Walking Through Edits to a Minibinder Against an Actinomycete Winged Helix-Turn-Helix Regulator

The target, a winged helix-turn-helix transcriptional regulator from Actinomycetes, has this sequence: MPPVDIAAGPVHVRKAALFRALGSPLRIRVLELLADGEGMTVAQLLAATATEPSTLSSNLAVLRGVGVVVARRSGSSVSYRLTNPSVAGFLRAAREFLLSTLDEDQLLRSDLESELGRSRPADAEVRE
The binder, an 89-residue minibinder, started from this sequence: HESPPLTDAEIDEIADKFKEAQENYAKELNNGEEPTDAQKALIEQNTEDLEFFILIHQEANGRAPSEEEIADEALERFEAGTEEFKALQ

This is the structural model for those sequences.
């Protein structure tokens, strides 16, 4: 029976800390990039996020602090990967929730993608 | 380019000094007693975060951060963790 000590406290408190760490578009983007499960070097992350090194460093530290990523140092190179597949599961569930919300508003929003793909100008049916 | 990247040994030396400074502070908070296990974990986390800052900076810029940049980063991480550090005494 493992003790509930250092990172412990009630589960809802630990969940809150986790969600605070996820509450950044940059941190979400980093997790999405890492969701392939193979990891990425810092150079790859800098290129993919187009952020400043100090900004990326601070945000990676936040993610590492709540245990959603792990770092591996290999000489002068550092790479990051998701701690386990459940992290990608969080992202997928959130995406599915957001998509279901958009589906409920589809008369107001879903046609934007249709208009972009079909006609280039908005309201193609009116202008045809 | 300008200053060469720090070697692993140089980074380890910087990390050891930062670790010692944090340990000394924890002892002061603890009235001379050793850091608690929770404080030790925080010290390790802060120290690793400084090491990753240096490595990330070098990977991005191809050169070492200045001594001032390293010191500023160490101080910032220490200050950001101060309340947690005291709570763990």
């Amino acid at each position: 029976m493992p003790p509930v000590d250092i990172a412990a406290g009630p589960v809802h408190v630990r969940k809150a800390a986790l969600f605070r760490a996820l509450g950044s578009p940059l941190r979400i983007r980093v997790l999405e990039l890492l969701a392939d499960g193979e990891g990425m070097t810092v150079a790859q992350l800098l290129a993919a996020t187009a952020t400043e090194p100090s900004t990326l460093s601070s945000n990676l530290a936040v993610l590492r602090g709540v245990g959603v990523v792990v770092a591996r140092r290999s000489g002068s190179s550092v790479s990051y990967r998701l701690t386990n597949p459940s992290v990608a599961g969080f992202l997928r569930a959130a995406r599915e929730f957001l998509l279901s919300t958009l589906d409920e508003d589809q008369l107001l929003r879903s046609d934007l993608e249709s208009e972009l793909g079909r006609s280039r100008p908005a309201d193609a049916e009116v202008r045809e | 380019h300008e200053s060469p990247p720090l070697t692993d040994a140089e980074i380890d030396e910087i990390a050891d000094k930062f670790k010692e400074a944090q340990e000394n502070y924890a002892k002061e908070l603890n009235n001379g007693e050793e850091p608690t296990d929770a404080q030790k974990a925080l010290i390790e986390q802060n120290t690793e975060d400084l090491e990753f800052f240096i490595l990330i900076h070098q990977e991005a810029n191809g050169r070492a951060p200045s001594e001032e940049e390293i010191a500023d980063e160490a101080l910032e991480r220490f200050e950001a963790g101060t309340e947690e550090f005291k709570a763990l005494q």

Proteins of the target's family typically bind DNA and control transcription. The starting design met this one mainly through its second helix. Along that helix, the binder's E48 and D49 formed salt bridges with the target's R64, a helix residue, and the backbone of Q45 hydrogen-bonded to the same arginine. F52 and L55 lay against the target's strand residues, F52 touching A71 and V78 and L55 touching R73 and V78. Farther along, I56, E59 and A60 met the target's helix residues V42, A43, P53 and S57. From the binder's first helix, D8 formed a salt bridge with R73. The site therefore offers two arginines, which favor negative partners, and nonpolar patches, which favor nonpolar ones.

The structures here are models, and whether each change helped or hurt binding was likewise predicted by computation, never confirmed at the bench. Each variant was compared with the reference, meaning the best design so far, which at first was the starting design.

The first variant carried two substitutions, Q to D at position 45 in helix 2 and R to L at position 77 in helix 3. It ranked level with the reference, which stayed in place. The backbone hydrogen bond from position 45 to the target's R64 survived. R77 had only brushed S57, S58 and A61, and L77 reached nothing dependably, so little was lost at the interface.

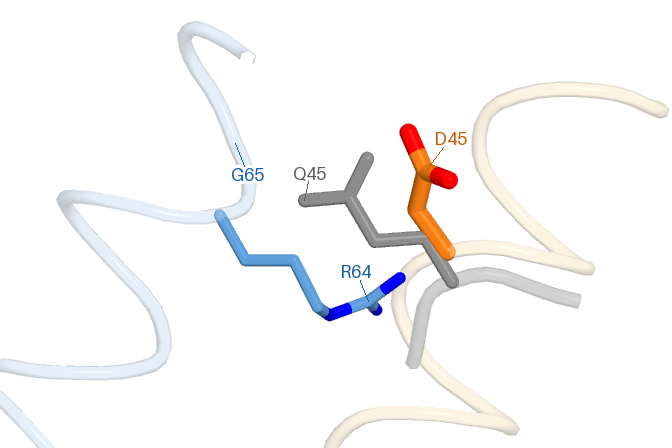
Q to D at position 45, with the old side chain in gray, the new one in orange, and the target's R64 and G65 in blue. The close-ups each come from a single predicted structure, whose polar contacts are dashed; the text follows the consensus of the predictions, so the two can differ.

Next came A to L at position 80, in helix 3. This variant was also computed to be neutral, and the reference was kept. Neither side chain made a lasting contact with the target, which fits the flat result.

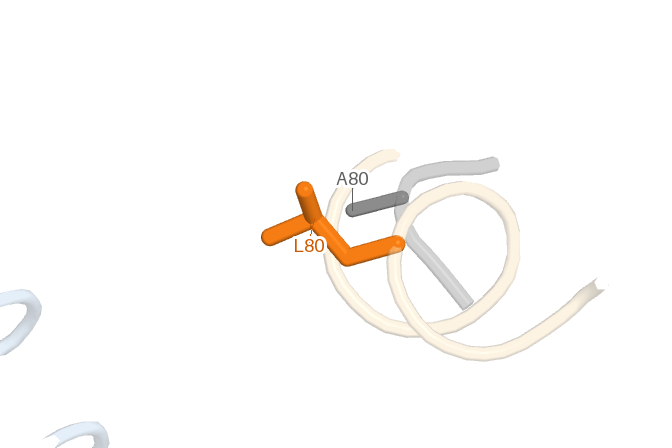
A to L at position 80, where no target residue is close enough to be drawn.

The next variant changed F to L at position 85, near the end of helix 3. It ranked better and became the new reference. Neither the phenylalanine nor the leucine touched the target, so the contacts do not explain the gain.

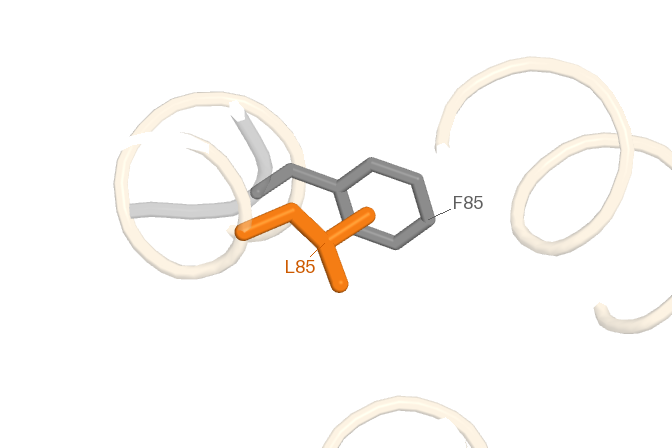
F to L at position 85, where no target residue is close enough to be drawn.

Two helix 2 substitutions followed together, F to Y at position 52 and H to M at position 57. The variant came out far ahead in the prediction and was carried forward as the reference. Y52 kept the contacts F52 had made with R64, A71 and V78. H57 had only grazed P53, whereas M57 settled against P53 and S54. A hydrogen bond from the binder's R77 to S57 disappeared. The flexible, nonpolar methionine probably suits the proline better than histidine did, but the two substitutions were never separated, so neither can claim the gain.

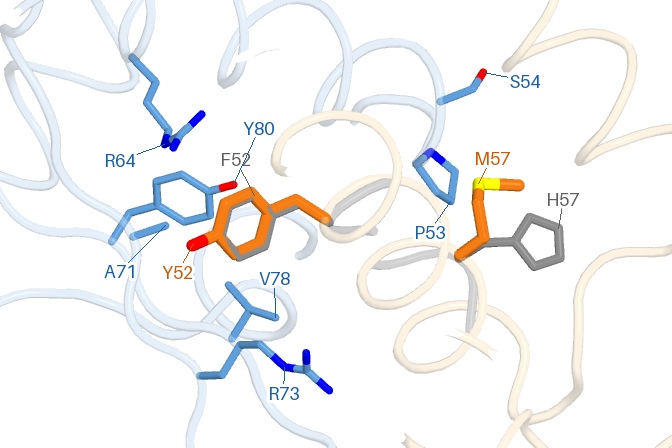
F to Y at position 52 and H to M at position 57, with the target's P53, S54, R64, A71, R73, V78 and Y80.

The following variant paired N to R at position 46 in helix 2 with R to K at position 63 in a loop. It ranked about even, and the reference stayed. None of the side chains involved touched the target, before or after. I56 lost its contact with P53, apparently at little predicted cost.

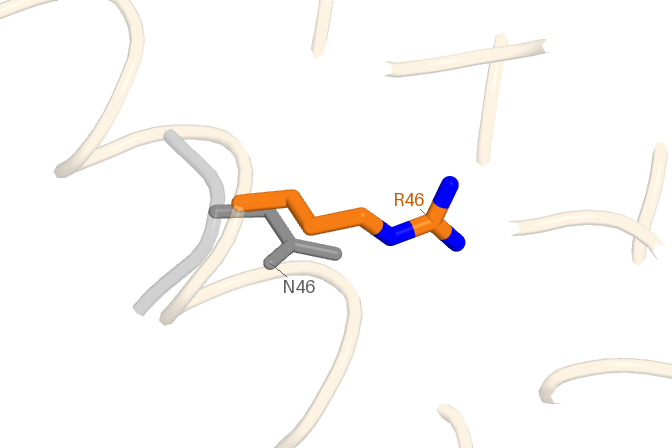
N to R at position 46, where no target residue is close enough to be drawn.

Attention then moved to the acidic pair in helix 2, with E to M at position 48 and D to N at position 49. This variant ranked worse and was set aside. M48 still lay against R64, and N49 kept its contact with A61 and hydrogen-bonded to R64, but both salt bridges to that arginine were gone, as was the backbone hydrogen bond from Q45. Removing two negative charges beside a positive one is a likely reason, though the pair cannot be split here.

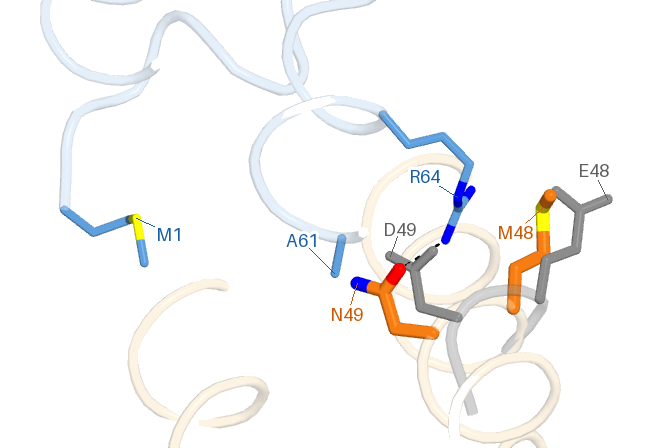
E to M at position 48 and D to N at position 49, with the target's M1, A61 and R64.

In helix 1, D was changed to E at position 8. The variant was computed to be neither favorable nor unfavorable, so the reference remained. D8 had formed a salt bridge with R73, while E8 only grazed R73 and G75. The binder's E51 formed a salt bridge with R73 instead, which may have offset the loss. Nearby, L55 gained contact with S76, and E59 exchanged a hydrogen bond to the backbone of A43 for simple contact with that residue.

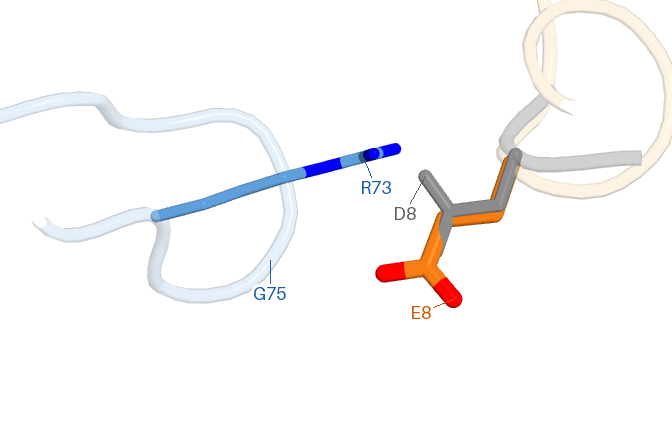
D to E at position 8, with the target's R73 and G75.

A single substitution, E to D at position 48, came next. It left the predicted ranking essentially where it was, and the reference was retained. The shorter aspartate carries the same negative charge and kept the salt bridge with R64, which fits the result.

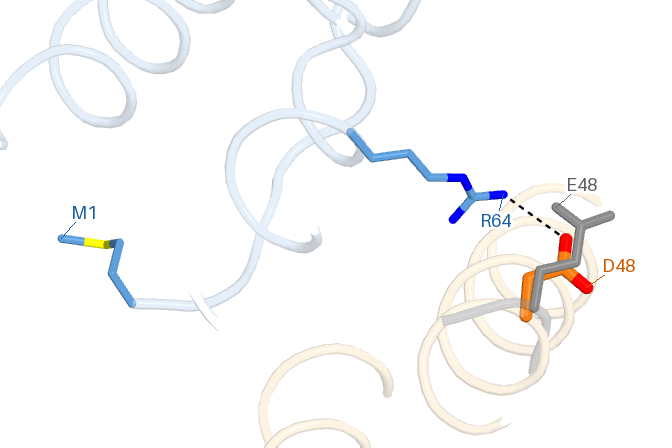
E to D at position 48, with the target's M1 and R64.

The same position then received an isoleucine, E to I at position 48, with nothing else altered. This variant came out behind in the prediction and was not kept. I48 rested against R64 but could not form a salt bridge. Y52 also lost its contact with R64, and I56 its contact with P53. A nonpolar side chain seems a poor match for a spot beside a charged arginine.

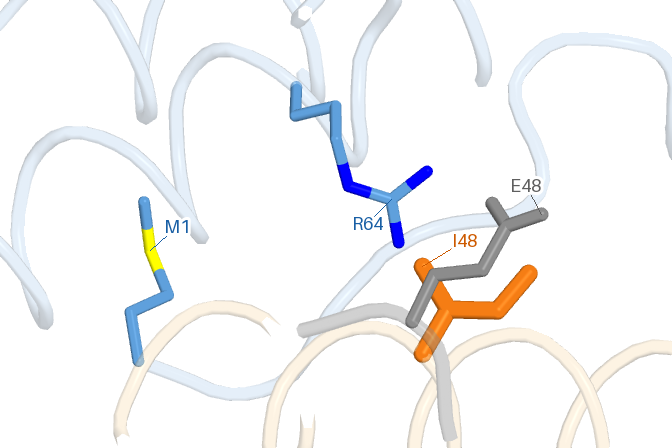
E to I at position 48, with the target's M1 and R64.

Another variant joined N to R at position 46 with E to K at position 48. It ranked about the same as the reference, which was kept. R46 touched nothing on the target, and K48 met R64 only lightly, without a salt bridge. Losing that salt bridge therefore need not be costly, which suggests that position 48 tolerates charged side chains better than nonpolar ones.

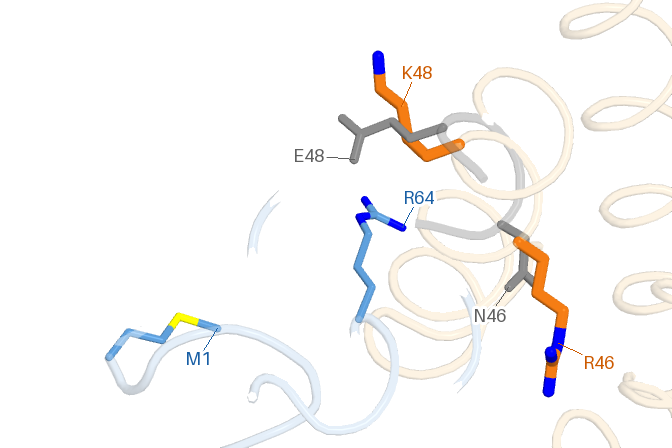
N to R at position 46 and E to K at position 48, with the target's M1 and R64.

The acidic pair was next replaced by larger uncharged groups, E to Y at position 48 and D to I at position 49. The variant ranked far worse, and the reference stood. Y48 lay against R64 and I49 against A61, but both salt bridges vanished, along with the Q45 backbone hydrogen bond, Y52's contact with R64 and I56's contact with P53. A new hydrogen bond from E59 to the backbone of V42 did not make up for this. Loss of negative charge near R64 is again a plausible cause, shared between two substitutions.

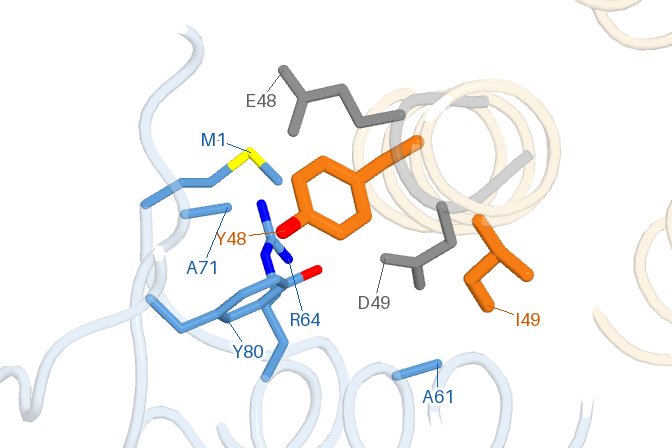
E to Y at position 48 and D to I at position 49, with the target's M1, A61, R64, A71 and Y80.

Two lysines were then placed in helix 2, D to K at position 49 and L to K at position 55. This variant was computed to be strongly unfavorable and was dropped. The model gave no trustworthy placement on the target, so its contacts cannot be read. In the reference, D49 paired with R64, and L55 lay against R73 and V78. Lysines there would bring positive charge toward two arginines, a likely source of repulsion.

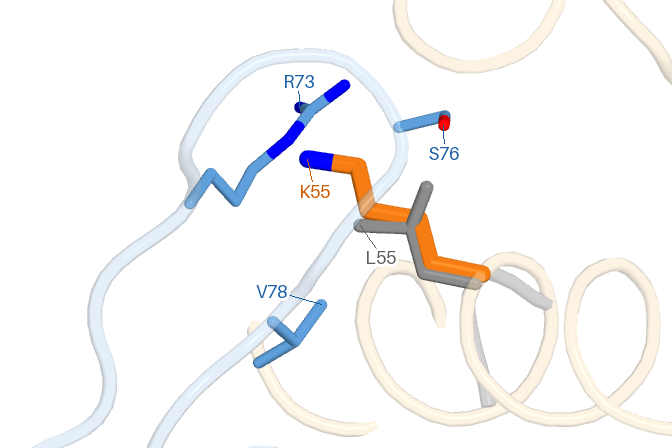
L to K at position 55, with the variant laid onto the earlier design's pose and the target's R73, S76 and V78 drawn.

The next variant combined D to E at position 37 and L to M at position 50, both in helix 2, with E to N at position 84 in helix 3. It ranked better and replaced the reference. Positions 37 and 50 touched nothing before or after, and N84 only brushed M1 and P2. Elsewhere, F53 gained contact with S54 and R77 a hydrogen bond to S57, while E59 lost its contact with V42 and its hydrogen bond to the backbone of A43. With contacts both won and lost, the cause stays open, and no single substitution can be credited.

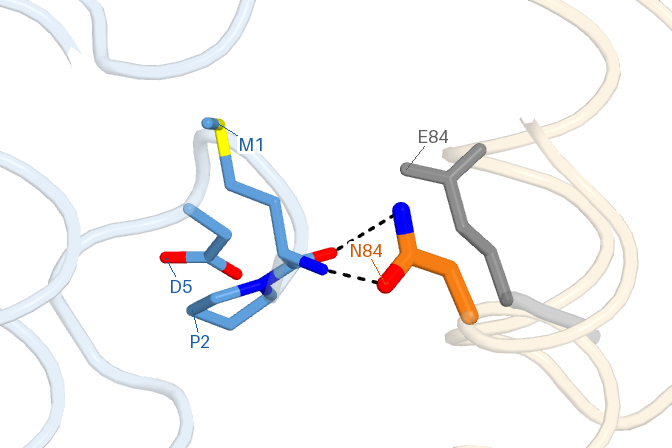
E to N at position 84, with the target's M1, P2 and D5.

A triple variant followed, with D to K at position 49, Y to N at position 52 and R to D at position 77. It came out far behind in the prediction, and the reference was kept. Once more the model found no reliable placement. The reference had D49 paired with R64, Y52 against R64, A71 and V78, and R77 hydrogen-bonded to S57. All three side chains changed character at once, and small, polar asparagine is a weak substitute for an aromatic ring against A71 and V78.

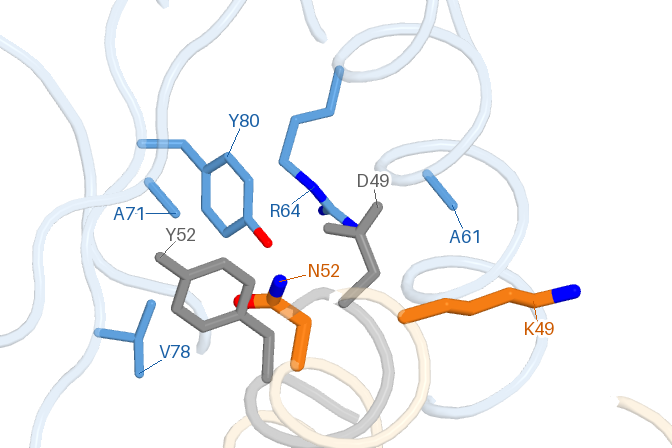
D to K at position 49 and Y to N at position 52, with the target's A61, R64, A71, V78 and Y80.

N to R at position 46 was then paired with A to L at position 80. The variant ranked worse, leaving the reference unchanged. Neither new side chain reached the target. F53 lost its contact with S54, while E59 regained its contact with V42 and its hydrogen bond to the backbone of A43. These mixed shifts do not explain the decline.

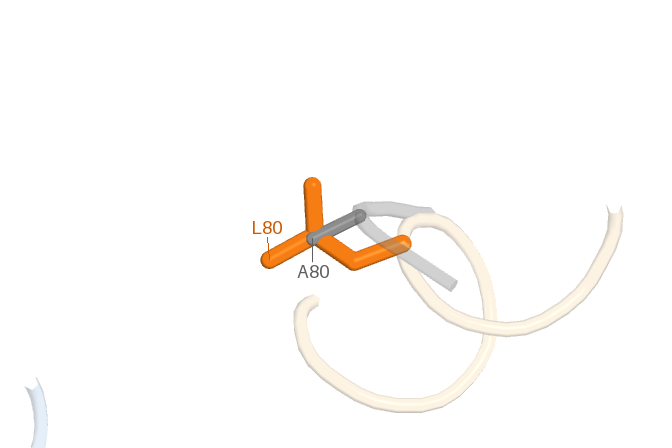
A to L at position 80, where no target residue is close enough to be drawn.

The next variant put Q to D at position 45 together with A to L at position 80. It was computed to be unfavorable, and the reference was retained. D45 kept the backbone hydrogen bond to R64 and added a salt bridge with it, but Q45's contact with V4 was lost. So were E48's contact with R64, F53's with S54 and the hydrogen bond from R77 to S57. The extra salt bridge apparently did not repay those losses.

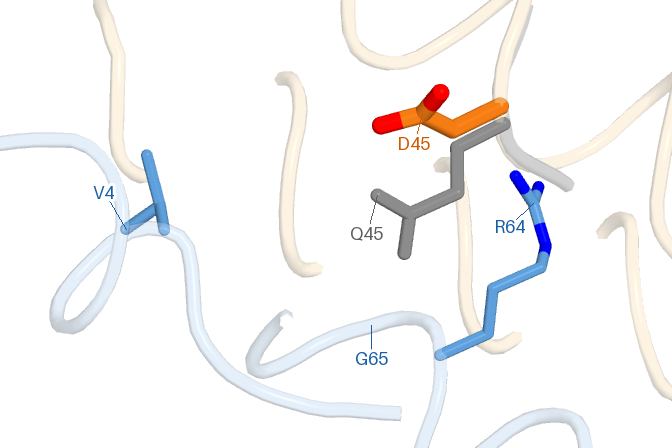
Q to D at position 45, with the target's V4, R64 and G65.

N to R at position 46 returned, this time with I to L at position 70 in helix 3. The variant ranked far worse and was not carried forward. Neither position touched the target before or after. The one recorded change, loss of the hydrogen bond from R77 to S57, seems too small to account for so large a drop, which remains unexplained.

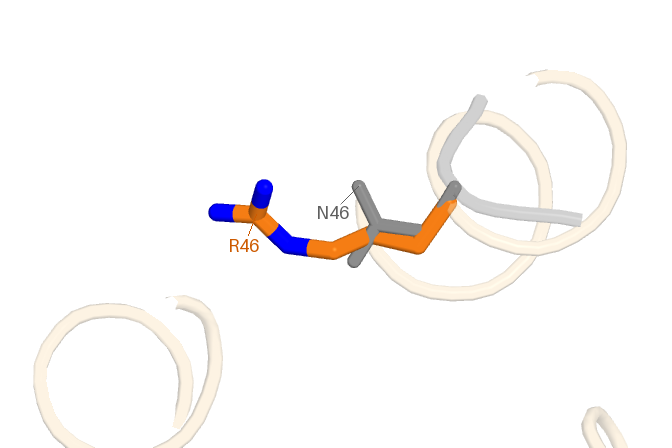
N to R at position 46, where no target residue is close enough to be drawn.

One more variant joined Q to D at position 45, E to K at position 48 and G to L at position 81 in helix 3. It fell behind the reference, which was kept. D45 formed a salt bridge with R64 but lost contact with V4, and K48 lay against R64 without a salt bridge. L81, like G81, touched nothing. New bonds from E51 to R73 and from E59 to the backbone of A43 came with the loss of F53's contact with S54 and R77's hydrogen bond to S57. The net effect cannot be assigned to any one substitution.

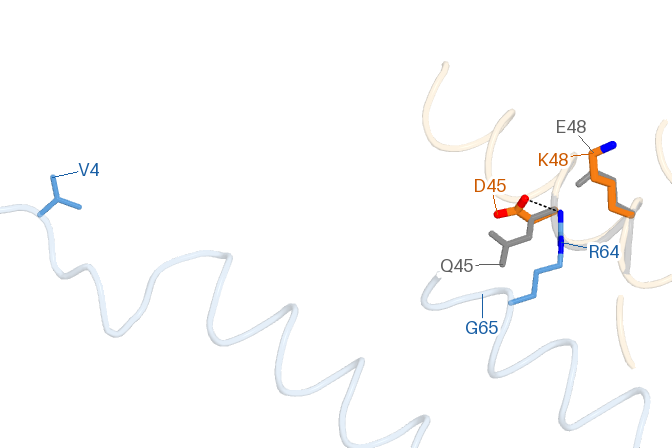
Q to D at position 45 and E to K at position 48, with the target's V4, R64 and G65.

The best design overall was therefore the variant with E37, M50 and N84, which also carried Y52, M57 and L85 from earlier steps. It ranked far better than the starting design, and its sequence is: HESPPLTDAEIDEIADKFKEAQENYAKELNNGEEPTEAQKALIEQNTEDMEYFILIMQEANGRAPSEEEIADEALERFEAGTENLKALQ

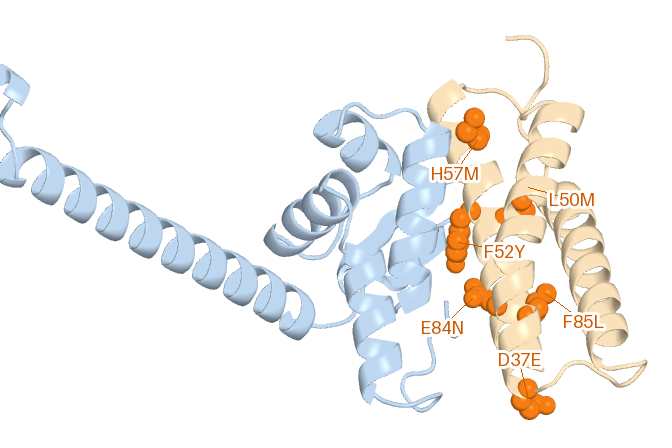
The whole final complex, with the target in pale blue, the binder in pale orange, and the side chains that differ from the start as orange spheres.

For this target, the predictions favor a binder whose second helix carries most of the interface. Near the target's R64, they favor an acid at position 49: every replacement there ranked worse or far worse, though always alongside other substitutions. Position 48 is more forgiving. Aspartate held level, and so did lysine in one pairing, while isoleucine alone ranked worse, so nonpolar side chains are best avoided. At position 45, glutamine is the safer choice, since aspartate never helped, even where it added a salt bridge.

Facing A71 and V78, position 52 appears to want an aromatic side chain; tyrosine arrived with a large predicted gain, but shared it with M57. Leucine at position 55 suits R73 and V78, and lysine there belonged to a variant that fared very badly. Near P53 and S54, nonpolar M57 looks favorable, with F53, I56 and A60 completing the patch, although those three were never varied. At position 8 either acid was acceptable, probably because E51 can also pair with R73. R77 can hydrogen-bond to S57, but its value is uncertain.

Away from the interface, restraint is sensible. Leucine at position 85 helped for reasons the contacts do not show, while changes at positions 46 and 80 never brought a gain. Above all, the predictions advise against placing positive charge at positions 49 and 55, and against trading the acids near R64 for nonpolar groups.